# A nanobody against an Amycolatopsis cytochrome P450

The starting design was a 112-residue nanobody placed against a cytochrome P450 from Amycolatopsis, whose sequence here may represent only one domain. Nothing was measured in a lab: every structure and every effect below was computed.

Target sequence: MKITEALTTLPMPPNHHTGPIGWLRDHVARFSDGEAHRRRRALITTLLDGIDPASLRAEAPVAALADAMGIPADPADIAEVARVYHPHLSPDPAAEQALTRLVNACGGTWDEPTAARICVLVQAHAGLAGPVRVTRRQAPDGRIVELNLIEAGLRFGAGPHECPGQAHVAALEGTR

Starting nanobody: EVQLVESGGGLVQAGGSLRLSCVASGITLENNVMAWYRQPPGNERDWVATIYGELTTYADSVKGRFTVSRDNAKNTLYLQMNSLEPEDTATYYCWDPLNKIWGQGTLVTVSS

The predicted pose of the binder on its target:
Amino acid sequence: MKITEALTTLPMPPNHHTGPIGWLRDHVARFSDGEAHRRRRALITTLLDGIDPASLRAEAPVAALADAMGIPADPADIAEVARVYHPHLSPDPAAEQALTRLVNACGGTWDEPTAARICVLVQAHAGLAGPVRVTRRQAPDGRIVELNLIEAGLRFGAGPHECPGQAHVAALEGTR
Amino acid sequence: EVQLVESGGGLVQAGGSLRLSCVASGITLENNVMAWYRQPPGNERDWVATIYGELTTYADSVKGRFTVSRDNAKNTLYLQMNSLEPEDTATYYCWDPLNKIWGQGTLVTVSS
Repeated sequence: MKITEALTTLPMPPNHHTGPIGWLRDHVARFSDGEAHRRRRALITTLLDGIDPASLRAEAPVAALADAMGIPADPADIAEVARVYHPHLSPDPAAEQALTRLVNACGGTWDEPTAARICVLVQAHAGLAGPVRVTRRQAPDGRIVELNLIEAGLRFGAGPHECPGQAHVAALEGTR
Repeated sequence: EVQLVESGGGLVQAGGSLRLSCVASGITLENNVMAWYRQPPGNERDWVATIYGELTTYADSVKGRFTVSRDNAKNTLYLQMNSLEPEDTATYYCWDPLNKIWGQGTLVTVSS
């Protein structure tokens, strides 16, 4: 199977965690497939359309992004959530409380629009560490496979999960 | 089967207090995210308070007047409402956002 076919057809890895971080994983476009993914991606696209990529060239770009979105979020909480965001990582109590604080900063509602706002902040934080090198999918036999985006020349991915904020990522890369 | 049952609503004069209860069955409230919402007559449900572990947070409109708490031995969630105002009139719901379970609600009416 070619990497572009895998990026298009294989499902995202499953989430088995049931705490607040598990809730986030279950409600963001990043880890969803099918209709749920399409609905959640539309939320992300709408948010990003309202954010000038140039605003991310600030000294503290994640804080600037939160301000642009009207979210009084503590950047430390965003960092704590980012540390355990992906389904293969094990959340701890500090990250669970950090996510709960982020939901409350968004108005306290545990819904897809709130998850979308949080995932934009979390993924922007991750973007400061550099380009996405690998992404993960679930193979038909249930194994989790890593797909090397750098080696494939696909720094924004491909298919349904292709980066919706390429200009925003480019601006973040300019701050490094 | 998971159920959440609210009680303790009623009629109270402005400036008064009420304590709402939400008894859970089929789930354990310890280490779970629980919230209180309210639906004023003719309006959407609004977030009131969230509890997770020792973390409690409140909507601005109720800060300093309302307190959310939990009794793990009774598997019961509480909302202590003080200094009630007519604007607090609503049906109050407990909510388990991670399991997407609503209670049936308890009506609070605050008269002038």

Residues are numbered sequentially along each chain, with no antibody numbering scheme. The nanobody's CDR3 faced the target's G19, P20, W23, H27 and W110. From that loop, L98 lay against G19, P20, W23 and W110, P97 rested on W110, and K100 made a hydrogen bond to H27. V33 of CDR1 also met the target's P20 and W110.

CDR2 followed a target helix. Its Y52 touched E96 and Q97 as well as P20, its L55 lay on T100 and R101, and its T57 was hydrogen-bonded to N104. The framework residue W47 covered the target's N104, G107 and G108.

Each step made one or more changes to the template, meaning the best design up to that point, and was judged against it. All changes were in the nanobody.

## CDR3 and the target's W23, H27 and W110

Step 1 was L98→V, and in this variant predicted recognition of the target was much poorer. The leucine had reached across the target's G19, P20, W23 and W110, a largely nonpolar patch, whereas the valine variant could not be placed with confidence. Valine is also hydrophobic, but it is shorter and branches next to the backbone, so it probably could not cover the same surface.

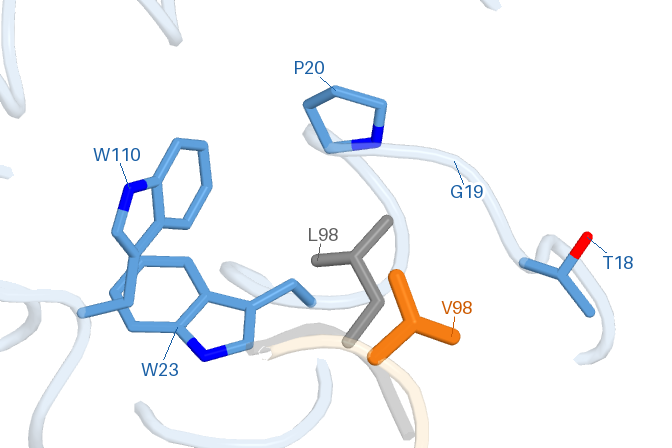
L98→V laid onto the template's pose near the target's P20, W23 and W110, with the old side chain gray, the new one orange and target residues blue. Dashes in these pictures mark polar contacts in a single prediction; the description keeps to bonds found in a majority of the models.

Step 2, L98→K, is worth a look because it was predicted to impair binding severely. Again no reliable pose emerged. Lysine has the length that valine lacks, but it ends in a charge that is costly to bury against proline and tryptophan rings. With the rest of the loop unchanged, this spot seemed to suit leucine's shape and nonpolar tip.

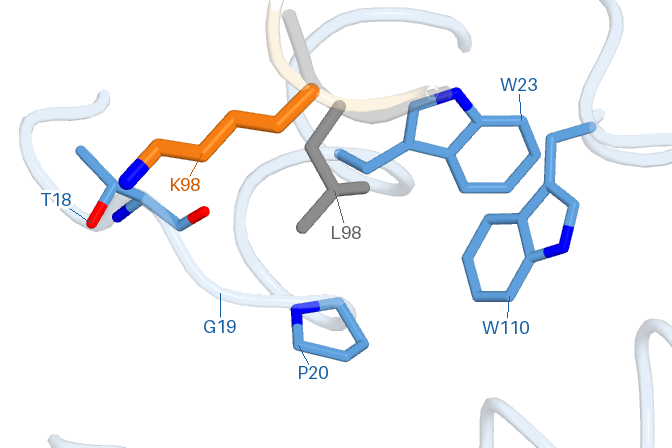
L98→K laid onto the template's pose, beside the target's T18, G19, P20, W23 and W110.

Step 3 tested K100→E, which weakened predicted affinity, though less drastically. The lysine had been hydrogen-bonded to the target's H27, and the position of the glutamate variant was uncertain. Histidine can either donate or accept a hydrogen bond, so glutamate is a reasonable partner in principle. Its shorter side chain may have been poorly placed on this version of the loop.

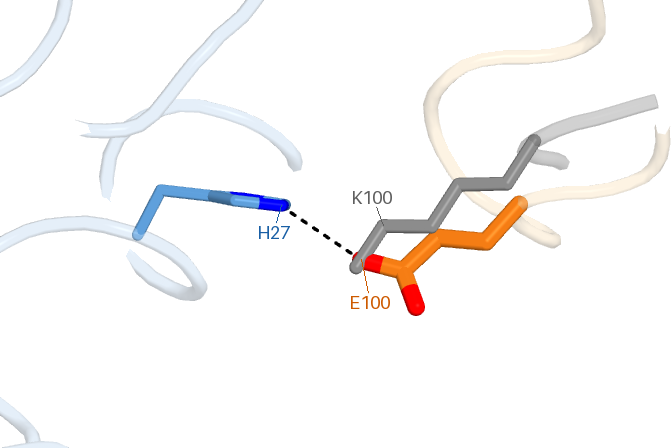
K100→E beside the target's H27.

Step 4 combined N31→L in CDR1 with L98→K and N99→R in CDR3, a set likely to be very detrimental to binding relative to the template. Neither asparagine had held a steady contact with the target, and the variant gave no dependable pose. Since L98→K alone had already caused a large loss, the result revealed little about the other two changes.

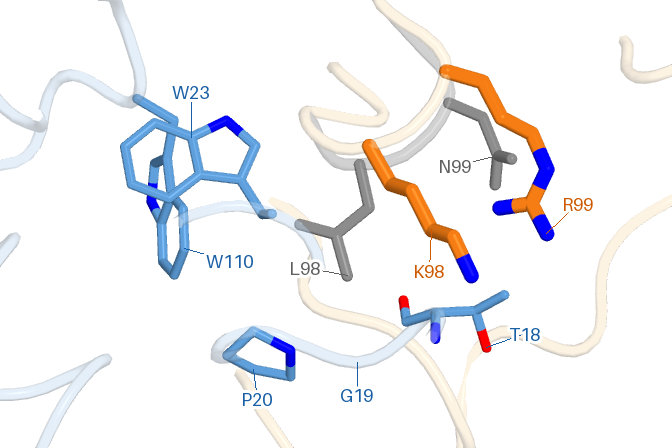
L98→K and N99→R laid onto the template's pose, near the target's P20, W23 and W110.

## CDR2, CDR1 and the target's helices

Step 5 made L55→F, and as far as predicted binding went, it was strongly detrimental. The leucine had rested against the target's T100 and R101, and with phenylalanine the complex could not be modelled confidently. The nonpolar parts of threonine and arginine can support a leucine, but a broad, rigid ring may not have fitted the same stretch of helix.

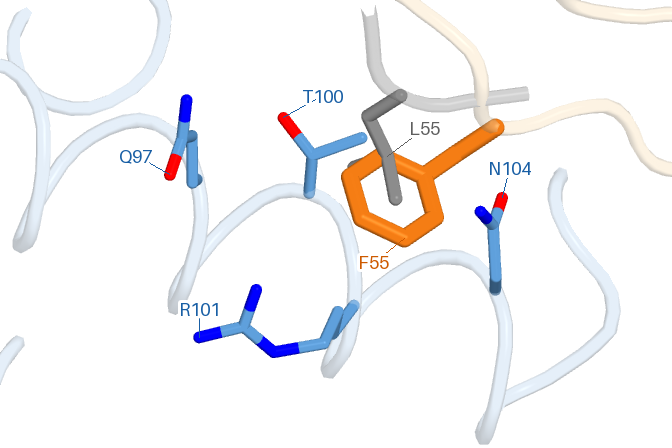
L55→F beside the target's Q97, T100, R101 and N104.

Step 6 brought together V33→W, L55→I and K100→R, and the variant was predicted to recognize the target far less well. All three positions had touched the target, and no trustworthy pose remained. Tryptophan could have crowded the space that valine occupied by the target's P20 and W110. However, isoleucine also moved the branch point at 55 and arginine enlarged the partner of the target's H27, so no single change could be blamed.

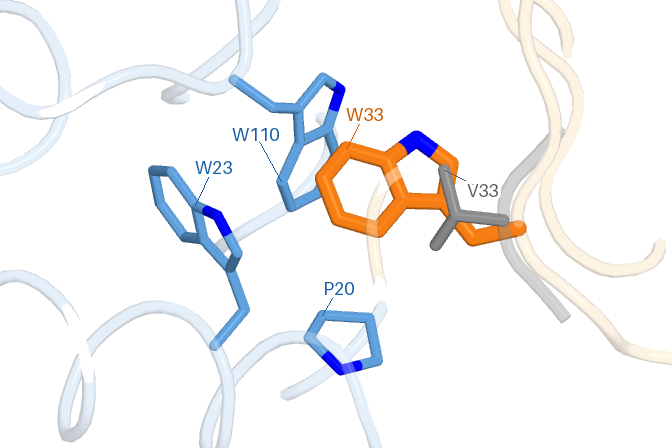
V33→W laid onto the template's pose, beside the target's P20, W23 and W110.

Step 7, T50→K in CDR2, is instructive because it was expected to impair binding greatly. The threonine had only grazed the target's T100 and N104, yet the lysine variant had no convincing placement. A residue with little contact can still lie where space is limited, and a long, charged side chain probably had neither room nor a partner there.

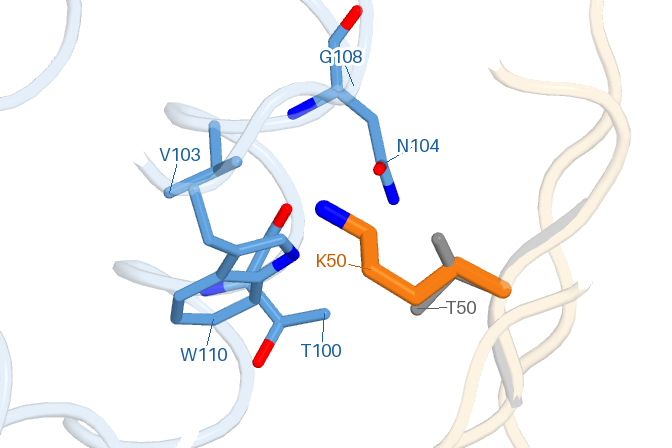
T50→K laid onto the template's pose, among the target's T100, V103, N104, G108 and W110.

## CDR3 and its neighbours across the interface

Step 8 made P97→A, L98→K and K100→E together. The combination improved predicted affinity and became the template. A97 gave up the proline's contact with the target's W110 and only brushed W23. K98 left the nonpolar patch to lie against the target's T18, while E100 both hydrogen-bonded to H27 and sat against it.

The rest of the nanobody adjusted too. Its Y37 and W47 gained hydrogen bonds to the backbone of the target's W110 and G108, respectively, and its T50 gained one to W110. In exchange, W47 lost contact with the target's N104, Y52 with Q97, and L55 with R101.

Two of these changes had each been unfavorable alone. One plausible reading is that removing the rigid proline let CDR3 settle differently, so that the lysine avoided burial and the glutamate reached the histidine. P97→A was never tried by itself, however, so the gain belonged to the combination.

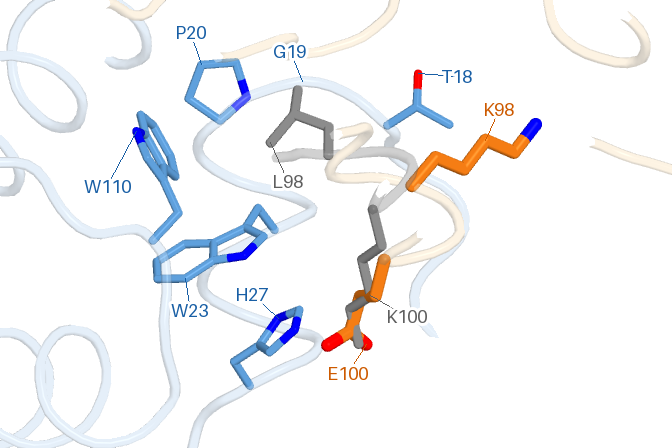
L98→K and K100→E with the target's T18, G19, P20, W23, H27 and W110.

Step 9 tried N99→R alone, which was likely detrimental to binding relative to the new template. Neither asparagine nor arginine made a lasting contact with the target, so the contacts did not explain the loss. An effect on the loop's shape, or of a second positive charge next to the nanobody's K98, was possible.

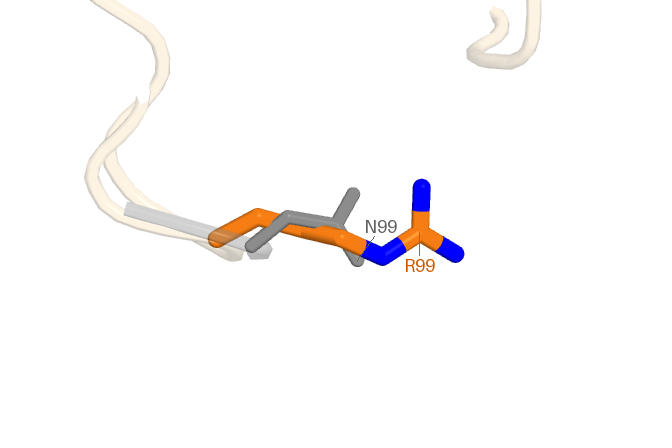
N99→R, with no target residue close enough to be drawn.

Step 10 joined N31→L, L55→T and N99→R, and for binding the set was predicted to be detrimental. In this template, residue 31 was hydrogen-bonded to the target's T18 through its backbone, a bond that leucine preserved. L55 had touched the target's Q97 and T100, but the smaller threonine reached only T100. That may have mattered, although R99, still without steady contact, had caused a loss on its own.

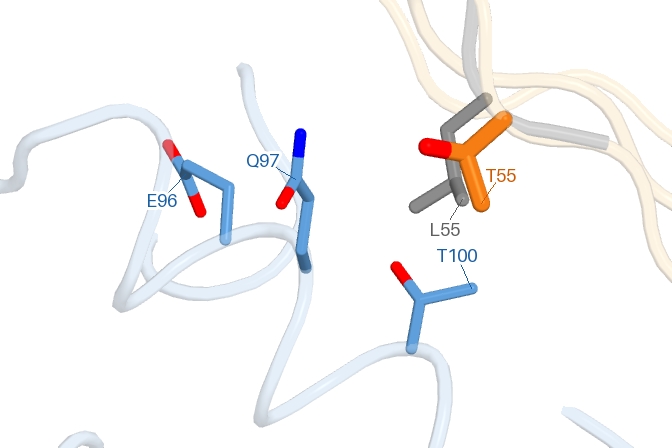
L55→T beside the target's E96, Q97 and T100.

Step 11 made V33→P, T57→L and K98→N, and predicted recognition in this variant was far poorer. In the template, V33 had met the target's P20 and W110, T57 had skimmed T100, and K98 had lain on T18. The variant's pose was unresolved. Proline might have distorted the backbone at 33, or asparagine fallen short of T18, but these effects could not be separated from that of the larger residue at 57.

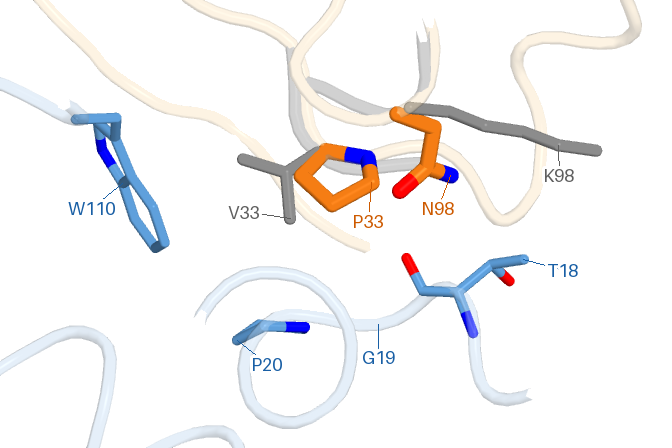
V33→P and K98→N laid onto the template's pose, near the target's T18, G19, P20 and W110.

Step 12, L55→V, deserves attention because it was computed to impair binding. Valine touched the same target residues as leucine, Q97 and T100, so the identity of the partners did not account for the loss. The shorter side chain may have fitted less snugly. Taken with the phenylalanine result, this suggested that shape mattered at 55 as well as hydrophobicity.

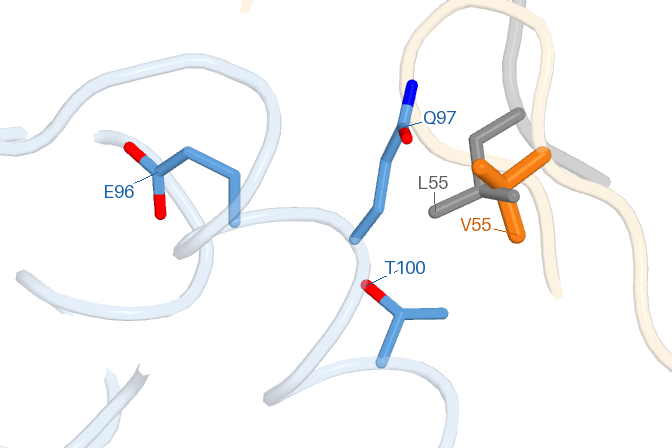
L55→V beside the target's E96, Q97 and T100.

## CDR3 position 97 and the surrounding contacts

Step 13 was A97→G, which greatly improved predicted affinity and was carried forward as the template. Like alanine, glycine hardly touched the target's W23. The new contacts appeared elsewhere: the nanobody's W95 came to rest on W23, and its Y52 regained the target's Q97. Losing a methyl group, or gaining glycine's backbone freedom, probably let these aromatic neighbours move closer.

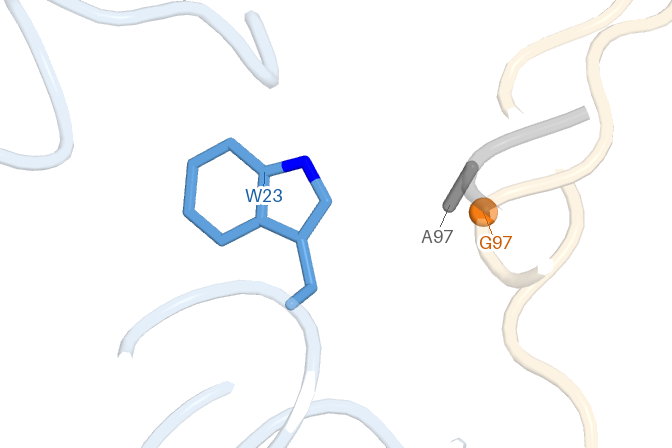
A97→G beside the target's W23.

Step 14, G97→V, was likely to be highly detrimental to binding compared with that template. Valine itself made more contact than glycine, pressing on the target's W23 and W110, and the nanobody's Y37 picked up T109. But W95 lost the target's W23, Y52 lost Q97, and W47 lost T109. The valine seemed to act as a wedge, making its own contacts at its neighbours' expense, which fitted the preference for glycine over alanine.

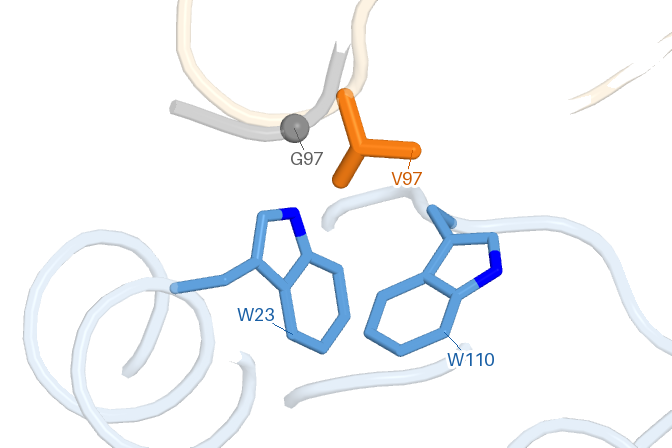
G97→V beside the target's W23 and W110.

Step 15 combined V33→T, K98→D and E100→Y, and as far as binding went, the prediction was sharply unfavorable. No pose could be trusted. Threonine added a hydroxyl where valine had faced the target's P20 and W110, aspartate shortened and reversed the charge of the residue on T18, and tyrosine replaced the carboxylate paired with H27. Any of these could have contributed.

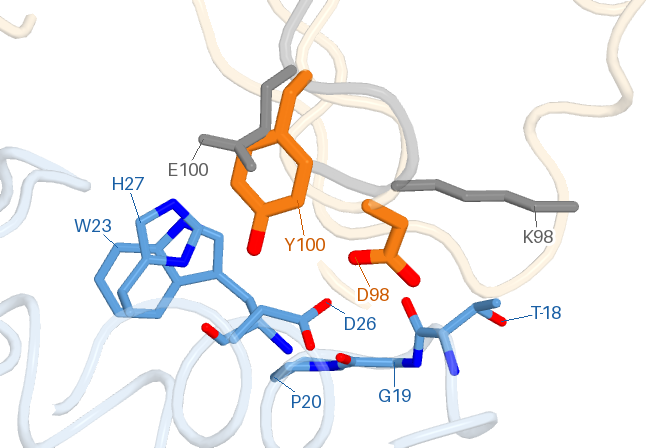
E100→Y and K98→D laid onto the template's pose, near the target's T18, W23, D26 and H27.

Step 16 made V33→P, T57→Y and K98→N, giving a variant with much poorer predicted recognition. In this template T57 lay against the target's N104, where tyrosine would have needed far more room. The variant could not be positioned reliably. It shared V33→P and K98→N with step 11, which cast suspicion on that pair without clearing either replacement at 57.

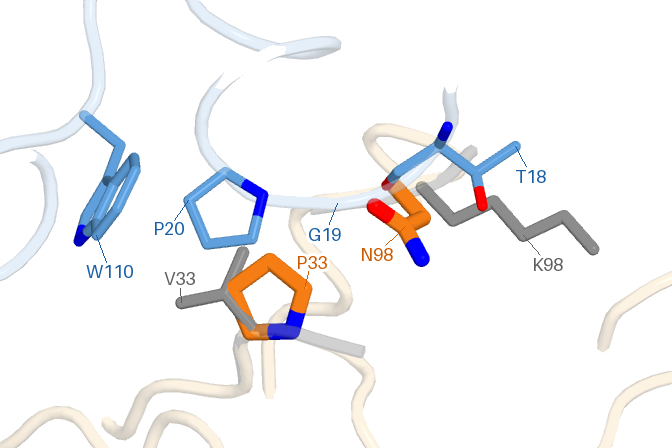
V33→P and K98→N laid onto the template's pose, beside the target's T18, G19, P20 and W110.

Step 17, with L55→D, W95→I and E100→T, is worth a look because it was predicted to impair binding heavily. The original residues had engaged the target's Q97 and T100, its W23 and W110, and its H27, respectively, and without them the pose was uncertain. The changes put a charge in place of a nonpolar contact, removed a broad aromatic ring and shortened a hydrogen-bond partner, so their individual costs remained unknown.

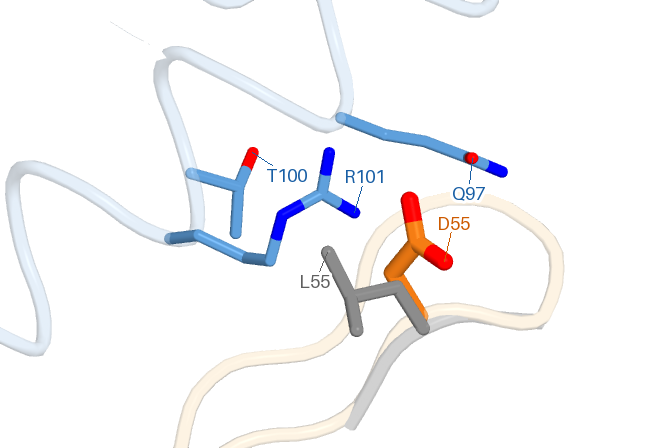
L55→D laid onto the template's pose, beside the target's Q97, T100 and R101.

## The whole interface

The best design overall came from step 13 and differed from the start by P97→G, L98→K and K100→E. It was predicted to bind far better than the starting nanobody, with a confidently modelled interface.

Final nanobody: EVQLVESGGGLVQAGGSLRLSCVASGITLENNVMAWYRQPPGNERDWVATIYGELTTYADSVKGRFTVSRDNAKNTLYLQMNSLEPEDTATYYCWDGKNEIWGQGTLVTVSS

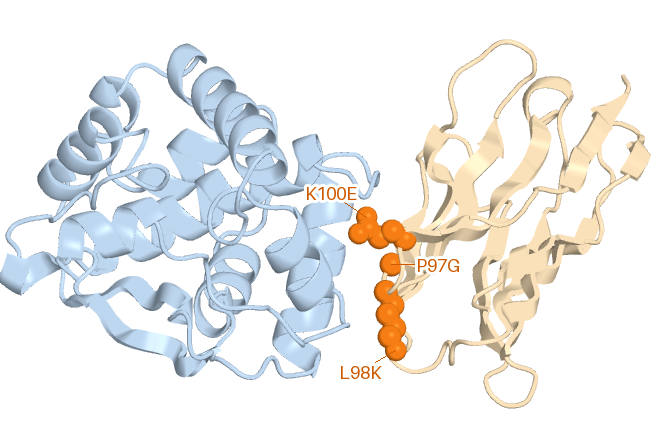
The final complex, with the target pale blue, the nanobody pale orange and the side chains that differ from the start shown as orange spheres.

The predictions favored nonpolar cover for the target's P20, W23 and W110, supplied by the nanobody's V33, Y52 and W95. They favored glycine at nanobody position 97, apparently to leave those residues room. Alongside it, K98 lay on the target's T18 and E100 paired with H27, although neither had helped when introduced alone on the proline-containing loop.

The target's loop from G107 to W110 was held by the nanobody's W47 and by hydrogen bonds from Y37, W47 and T50. The framework residues were never varied, so their role was inferred from contacts alone. On the neighbouring target helix, the favored design placed Y52 against E96 and Q97, leucine at 55 against Q97 and T100, and a small threonine at 57 against N104.

The predictions argued against bulk at nanobody position 97, lysine at 50, arginine at 99, and either phenylalanine or valine at 55. Replacing V33, T57 or W95 also fared badly, though only ever in company with other changes. Above all, they favored side chains that let the whole surface fit closely over those that merely added contacts of their own.